# A nanobody against a Streptomyces phosphopantetheine-binding protein

The starting design is a nanobody (VHH) that sits against a mostly helical face of its target, a Streptomyces phosphopantetheine-binding protein, or possibly one domain of it. However believable they look, all structures and binding effects here are computed and none is measured.

Target: MSEPVDASMDTTDIENVVVQIWQSLLGLDGIGPDDNFFLLGGRSLTAMRVVTQVRDQIGVPVKLADIFRAPELRSFAELLGKRIAEHEQVVPRDSK

Starting design: EVQLVESGGGLVQAGGSLRLSCVASGIITSLELMAWYRQPPGNERDWVATIFESYTENADSVKGRFTVSRDNAKNTLYLQMNSLEPEDTATYYCWDDDEDIWGQGTLVTVSS

The two are predicted to dock like this:
Amino acid sequence: MSEPVDASMDTTDIENVVVQIWQSLLGLDGIGPDDNFFLLGGRSLTAMRVVTQVRDQIGVPVKLADIFRAPELRSFAELLGKRIAEHEQVVPRDSK
Amino acid sequence: EVQLVESGGGLVQAGGSLRLSCVASGIITSLELMAWYRQPPGNERDWVATIFESYTENADSVKGRFTVSRDNAKNTLYLQMNSLEPEDTATYYCWDDDEDIWGQGTLVTVSS
């Protein structure tokens, strides 16, 4: 039995959110999991906006350095998934 | 808890140069990514430059006139500002990504 809890987003859901954010901020279509944010024309200012939108939409801690450390879409989404899993372990939402 | 203190600001004539320093002190956990921002009088704070490891990037408005660097042994971030213009007049702030902490700023005034 599954419950509608954002903290249980799977990798595909996270990737879809990241794709939408990157495409909106970079003005591009068809971004895939192996695309690199900076090779697509992303820069520090755009990366700051990505961080803000990720925090707003997913609600996990993310820093600007995270995009630099994991610049490919799938890698960044995996980092976010890790942050979501860590958030659940510290503050279990399921029991509410 | 980390503290950031900027220094090196002052009055300089157009065409001149200044080097700003930002010293990090206190309980320092990470200084991986840092940046310089500036706030012109009566305006919003604008991004100026970012440094992450060996990667650096400047805002288009400073067009390679500014260079960000750091000395990890001294926990110090630098901003070398060359060919200064009156439009560069602002309070300059350093920022640490990890702690989301700002310095108190150093004023740069560029006179024509």

Numbering is sequential along each chain and follows no antibody scheme.

Binder L33, F52, Y55 and W95 cover a hydrophobic patch formed by target L64, A65 and F68. Framework W47 lies against target S44, L45 and M48, with binder Y37 also meeting M48. Binder E32 and E57 form salt bridges with target R69 and R43, respectively, and E57 also hydrogen-bonds to target S44. In CDR3, D97 hydrogen-bonds to the backbone of target L64 and A65, while D98 makes a backbone hydrogen bond with target K63.

Each step changes the binder and is compared with the reference, the best design so far, initially the starting design.

## Around target L64 and A65

Q: Step 1 makes D97G in CDR3. What happens?

A: The modelled interface deteriorates. D97 rests against target K63 and L64 and bonds to the L64 and A65 backbone, whereas glycine only grazes A65. Binder D98 gains a salt bridge to target R69, but this apparently cannot replace a carboxylate suited to accepting backbone hydrogen bonds.

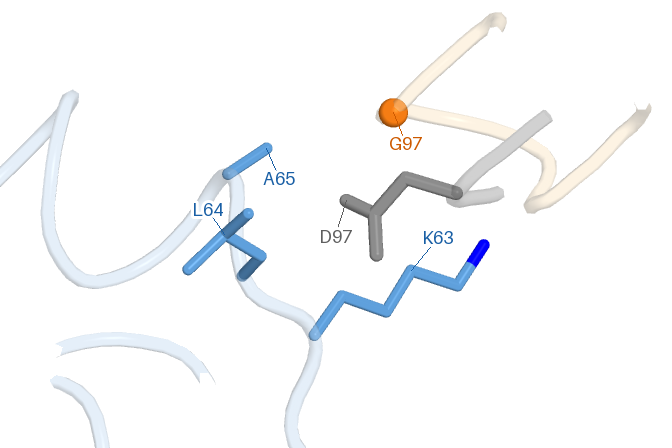
D97G beside target K63, L64 and A65, with the old side chain gray, the new one orange and target residues blue. The close-ups each come from a single predicted structure, whose polar contacts are dashed; the discussion ignores those that don't recur across predictions.

Q: How does L33F, in CDR1, fare in step 2?

A: Predicted affinity decreases sharply. Phenylalanine meets the same target residues as leucine, L64, A65 and F68, while binder E57 loses its packing against target S44. The larger ring may fit poorly and disturb its neighbours.

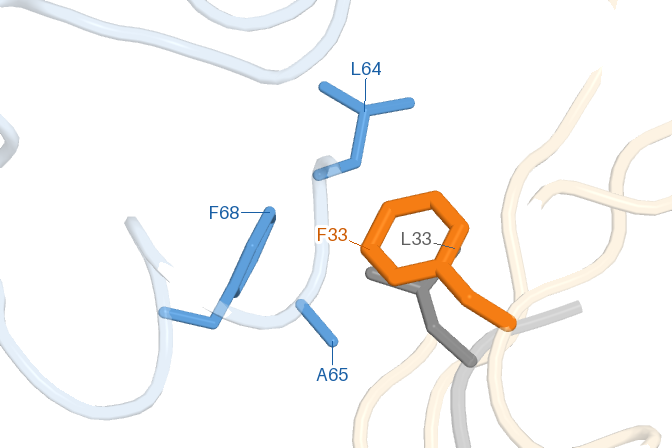
L33F with target L64, A65 and F68.

Q: Step 3 tries D97Y. What is the result?

A: It severely underperforms in silico, and no reliable binding arrangement emerges. A bulky ring probably cannot reproduce aspartate's close approach to the target backbone at L64 and A65.

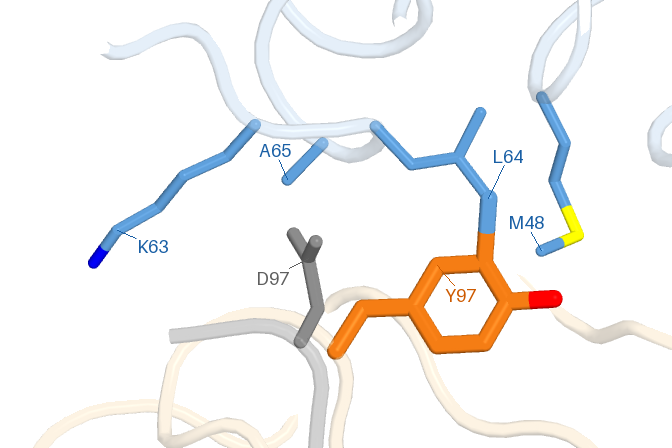
D97Y with target M48, K63, L64 and A65.

Q: What follows from Y55G/D97N, in CDR2 and CDR3, in step 4?

A: The pair is predicted to impair binding greatly, and the binder's placement becomes uncertain. Glycine removes the ring that meets target F68, and asparagine removes the charge facing the target backbone. Either loss could be responsible.

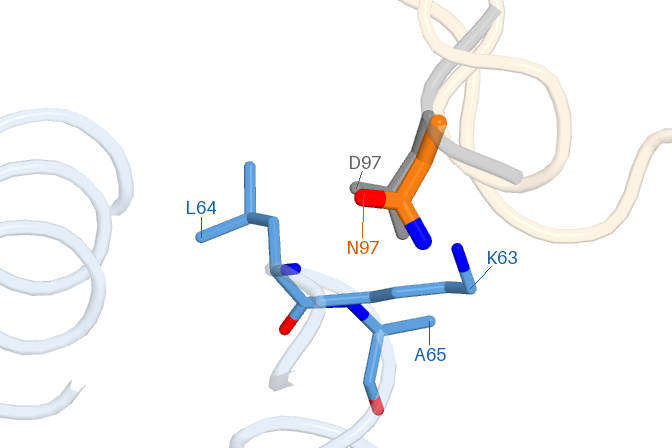
D97N near target K63, L64 and A65, with the variant laid onto the earlier design's pose.

## CDR2 at target R43 and S44

Q: Step 5 introduces E57T. How does it compare?

A: The modelled interface deteriorates badly, with no dependable pose. Glutamate pairs with target R43 and bonds to both the side chain and backbone of target S44. Threonine, shorter and neutral, likely cannot supply that network.

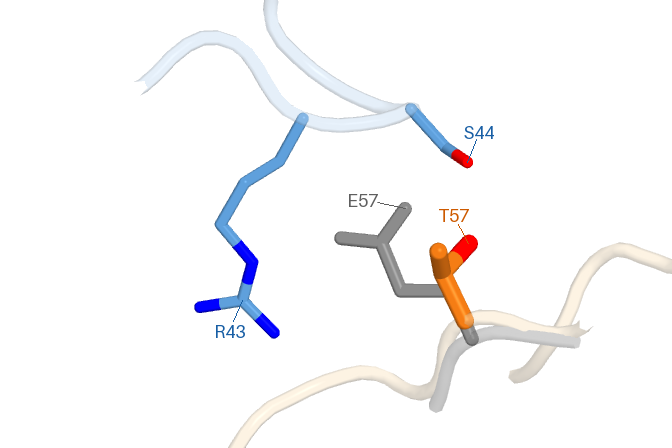
E57T near target R43 and S44, with the variant laid onto the earlier design's pose.

Q: What does E57W/D97V do in step 6?

A: Predicted affinity decreases steeply, and the complex cannot be modelled with confidence. Hydrophobic side chains replace the carboxylates serving target R43 and S44 and the L64 and A65 backbone. Lost polar bonds are a plausible cause, though the two changes cannot be separated.

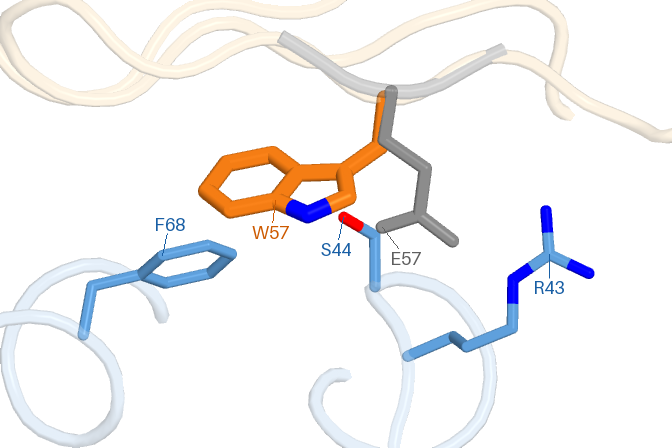
E57W near target R43, S44 and F68, with the variant laid onto the earlier design's pose.

## CDR1 and the helix bearing target F68

Q: Step 7 combines E32W in CDR1 with D97I. What happens?

A: The combination underperforms in silico. W32 trades the salt bridge for packing against target F68 and R69, and I97 touches target L64 and A65 without hydrogen bonds. Binder L33, F52 and Y55 also lose hydrophobic contacts, so the new packing seems a poor exchange overall.

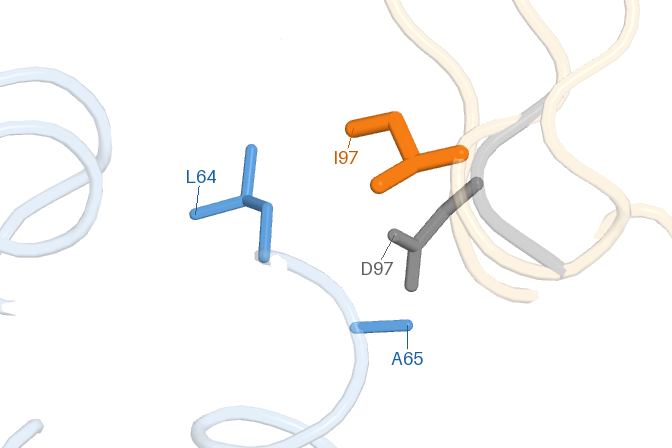
D97I with target L64 and A65, the old binder laid onto the new pose.

Q: How does L33Q fare in step 8?

A: It is predicted to impair binding severely, leaving no trustworthy pose. A polar amide is probably a poor substitute for leucine against target L64, A65 and F68.

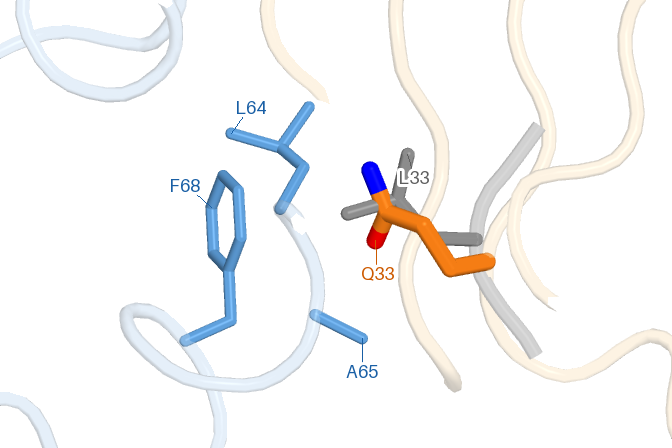
L33Q with target L64, A65 and F68.

Q: And L33I, in step 9?

A: The modelled interface deteriorates markedly. Isoleucine still reaches target L64, A65 and F68, but binder Y37 and W47 leave target M48 and binder F52 leaves A65. New contacts, including binder W95 with M48, suggest a shifted fit. Leucine's shape appears to matter as well as its hydrophobicity.

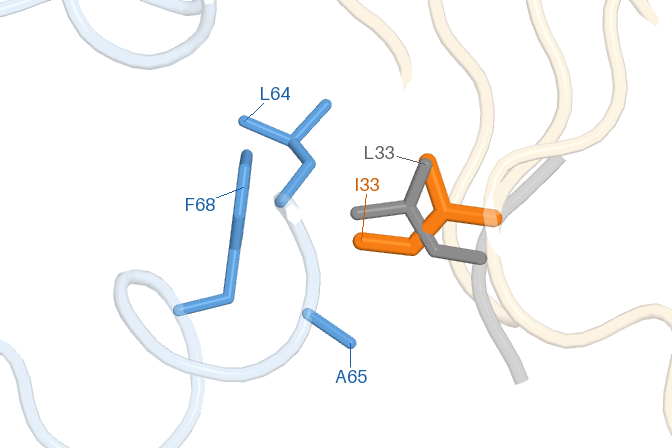
L33I with target L64, A65 and F68.

## CDR2 and CDR3 side chains

Q: Step 10 makes N58V in CDR2. What is the result?

A: The modelled interface improves, and this design becomes the reference. Valine, like asparagine, only brushes target R43, and binder Y37 loses contact with target M48. The contacts do not explain the gain.

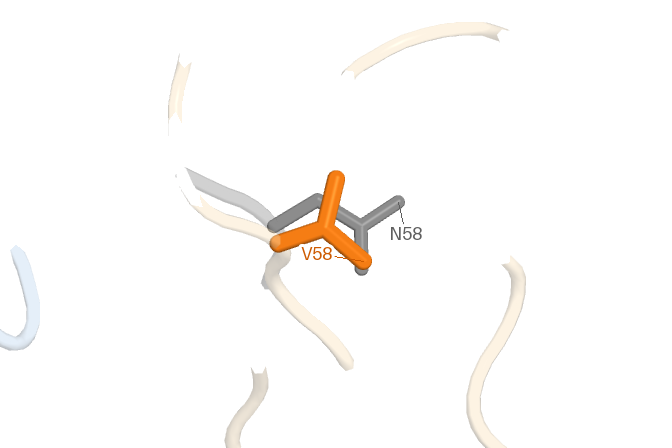
N58V, with no target residue near enough to be drawn.

Q: What does Y55W/W95L, in CDR2 and CDR3, do in step 11?

A: Predicted affinity decreases. W55 keeps the contact with target F68, but L95 lacks tryptophan's steady hold on target L64, and binder D97 loses its hydrogen bond to the L64 backbone. That loosening may be the cause, although neither change is isolated.

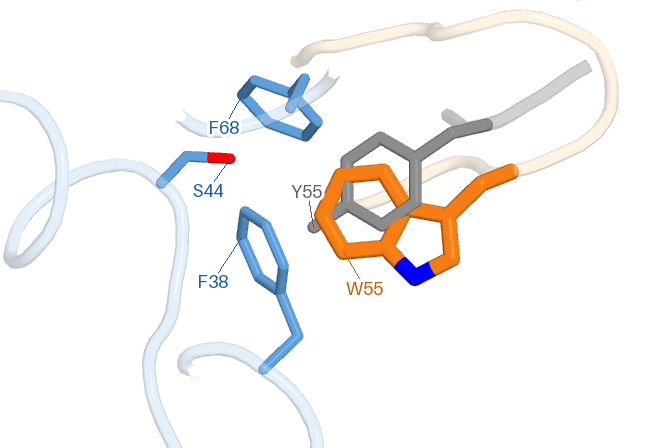
Y55W with target F38, S44 and F68.

Q: Step 12 tries E57S. How does it compare?

A: It underperforms in silico by a wide margin and yields no credible pose. As with threonine, a small hydroxyl seems to lack the reach and charge to engage target R43 and S44 together.

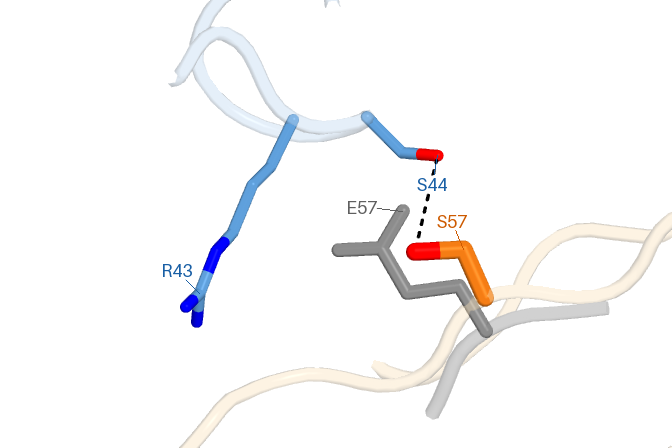
E57S with target R43 and S44.

Q: What follows from Y55F in step 13?

A: Predicted affinity is essentially unchanged, and the reference stays. Phenylalanine still lies against target F68, though binder E57 packs less against target S44. The tyrosine hydroxyl appears dispensable.

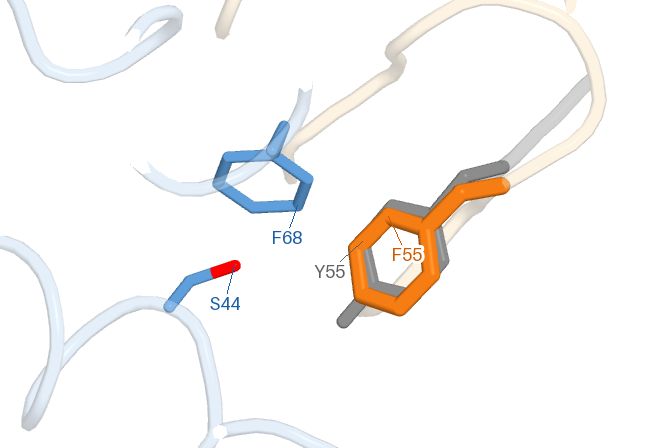
Y55F with target S44 and F68.

Q: Step 14 makes E53R/E99R, in CDR2 and CDR3. What happens?

A: The pair outperforms the reference in silico and replaces it, with N58V retained. Neither glutamate has a steady target contact, nor does R99, and R53 sits near the like-charged target R69. Binder D98 gains a salt bridge to R69, but that also appears in the unsuccessful steps 1, 7 and 11. Reduced repulsion from this net acidic target might help; neither change can be credited alone.

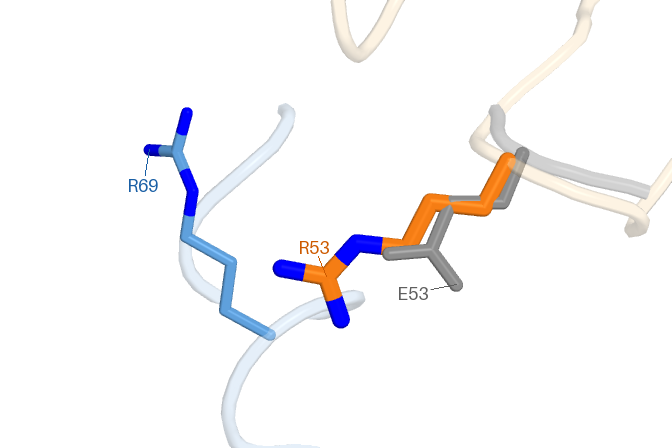
E53R with target R69.

Q: How does Y55H/D98N fare in step 15?

A: The modelled interface deteriorates. H55 still meets target F68, while N98 gives up the salt bridge to target R69 and only skims K63 and R69. The lost charge pair is a likely contributor, but the more polar ring at 55 may share responsibility.

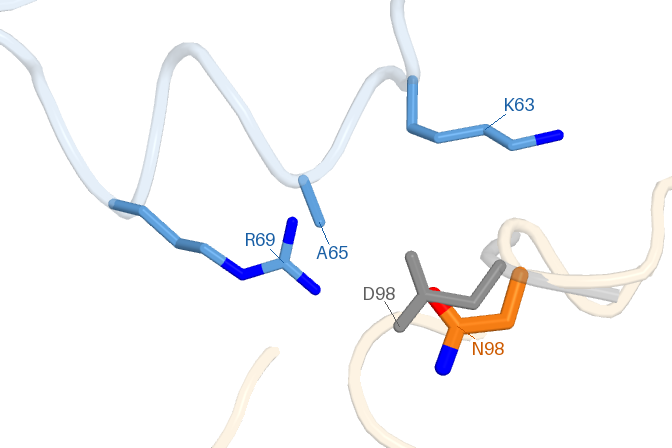
D98N with target K63, A65 and R69.

## Between target S44 and R69

Q: Step 16 introduces L33G. What is the result?

A: Predicted affinity decreases greatly. Glycine makes no lasting contact with target L64, A65 or F68. Binder T50 also loses its hydrogen bond to target S44, and binder D98 its bridge to R69, suggesting that leucine steadies the wider interface.

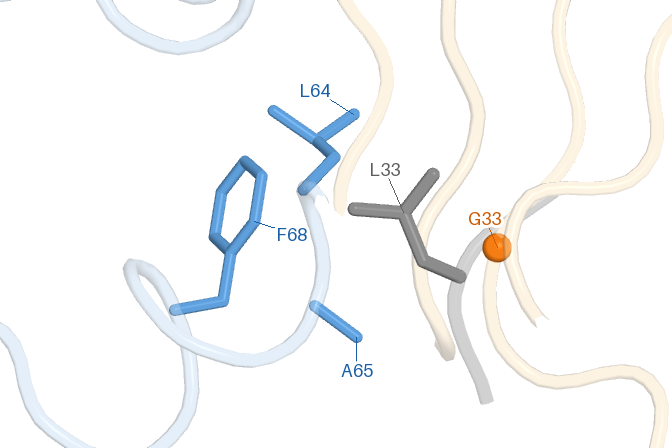
L33G with target L64, A65 and F68.

Q: What does T50K, in CDR2, do in step 17?

A: It is predicted to impair binding substantially. Lysine keeps the hydrogen bond to target S44 and adds packing against S44 and F68, but binder E57 loses packing against target R43. A long, charged side chain may crowd this partly hydrophobic spot.

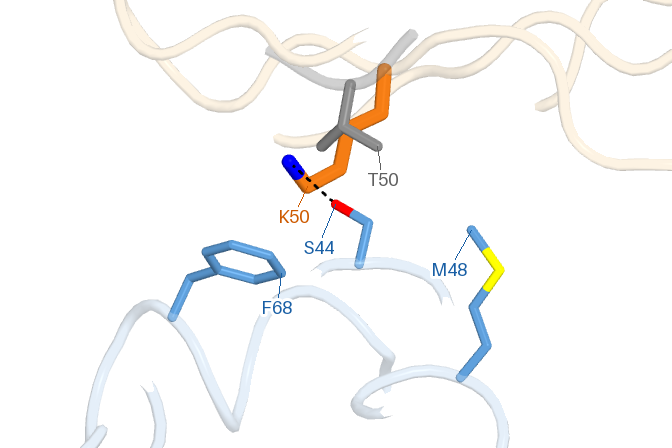
T50K with target S44, M48 and F68.

Q: Step 18 makes E32Q. How does it compare?

A: It underperforms in silico. The salt bridge to target R69 dwindles to a glancing contact. Because glutamine is close to glutamate in size, the charge is probably what matters.

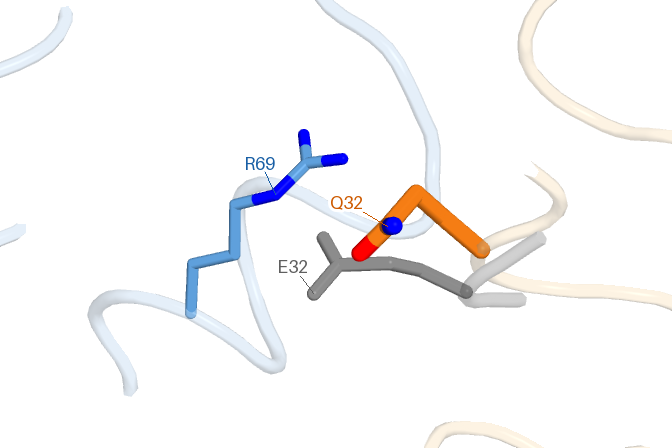
E32Q with target R69.

## What this target wants

The best design is that of step 14, carrying E53R/N58V/E99R. It far outperforms the start in silico, and its interface is predicted with confidence.

Final design: EVQLVESGGGLVQAGGSLRLSCVASGIITSLELMAWYRQPPGNERDWVATIFRSYTEVADSVKGRFTVSRDNAKNTLYLQMNSLEPEDTATYYCWDDDRDIWGQGTLVTVSS

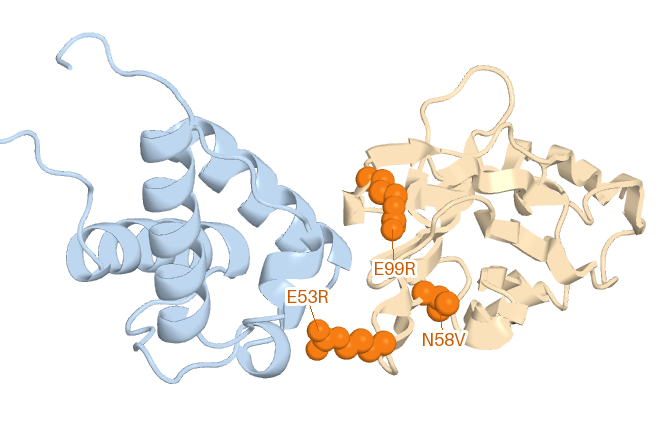
The final complex, with the target pale blue, the binder pale orange and side chains that differ from the start as orange spheres.

The predictions favor a closely fitted hydrophobic center. Against target L64, A65 and F68, that means leucine at binder position 33, supported by F52, W95 and either tyrosine or phenylalanine at 55. Binder W47 covers target S44, L45 and M48, and the compact T50 bonds to S44.

Around that center they favor carboxylates: binder E57 for target R43 and S44, D97 for the L64 and A65 backbone, and E32, probably with D98, for R69. Binder D60 also pairs with target R43 in the final model, though it is never varied. The favored V58 and R53/R99 pair lie at the margins, and their benefit has no clear explanation in the contacts.

The predictions argue against reshaping L33, shortening E57, neutralizing E32, replacing D97 with glycine or a bulky ring, and putting lysine at 50.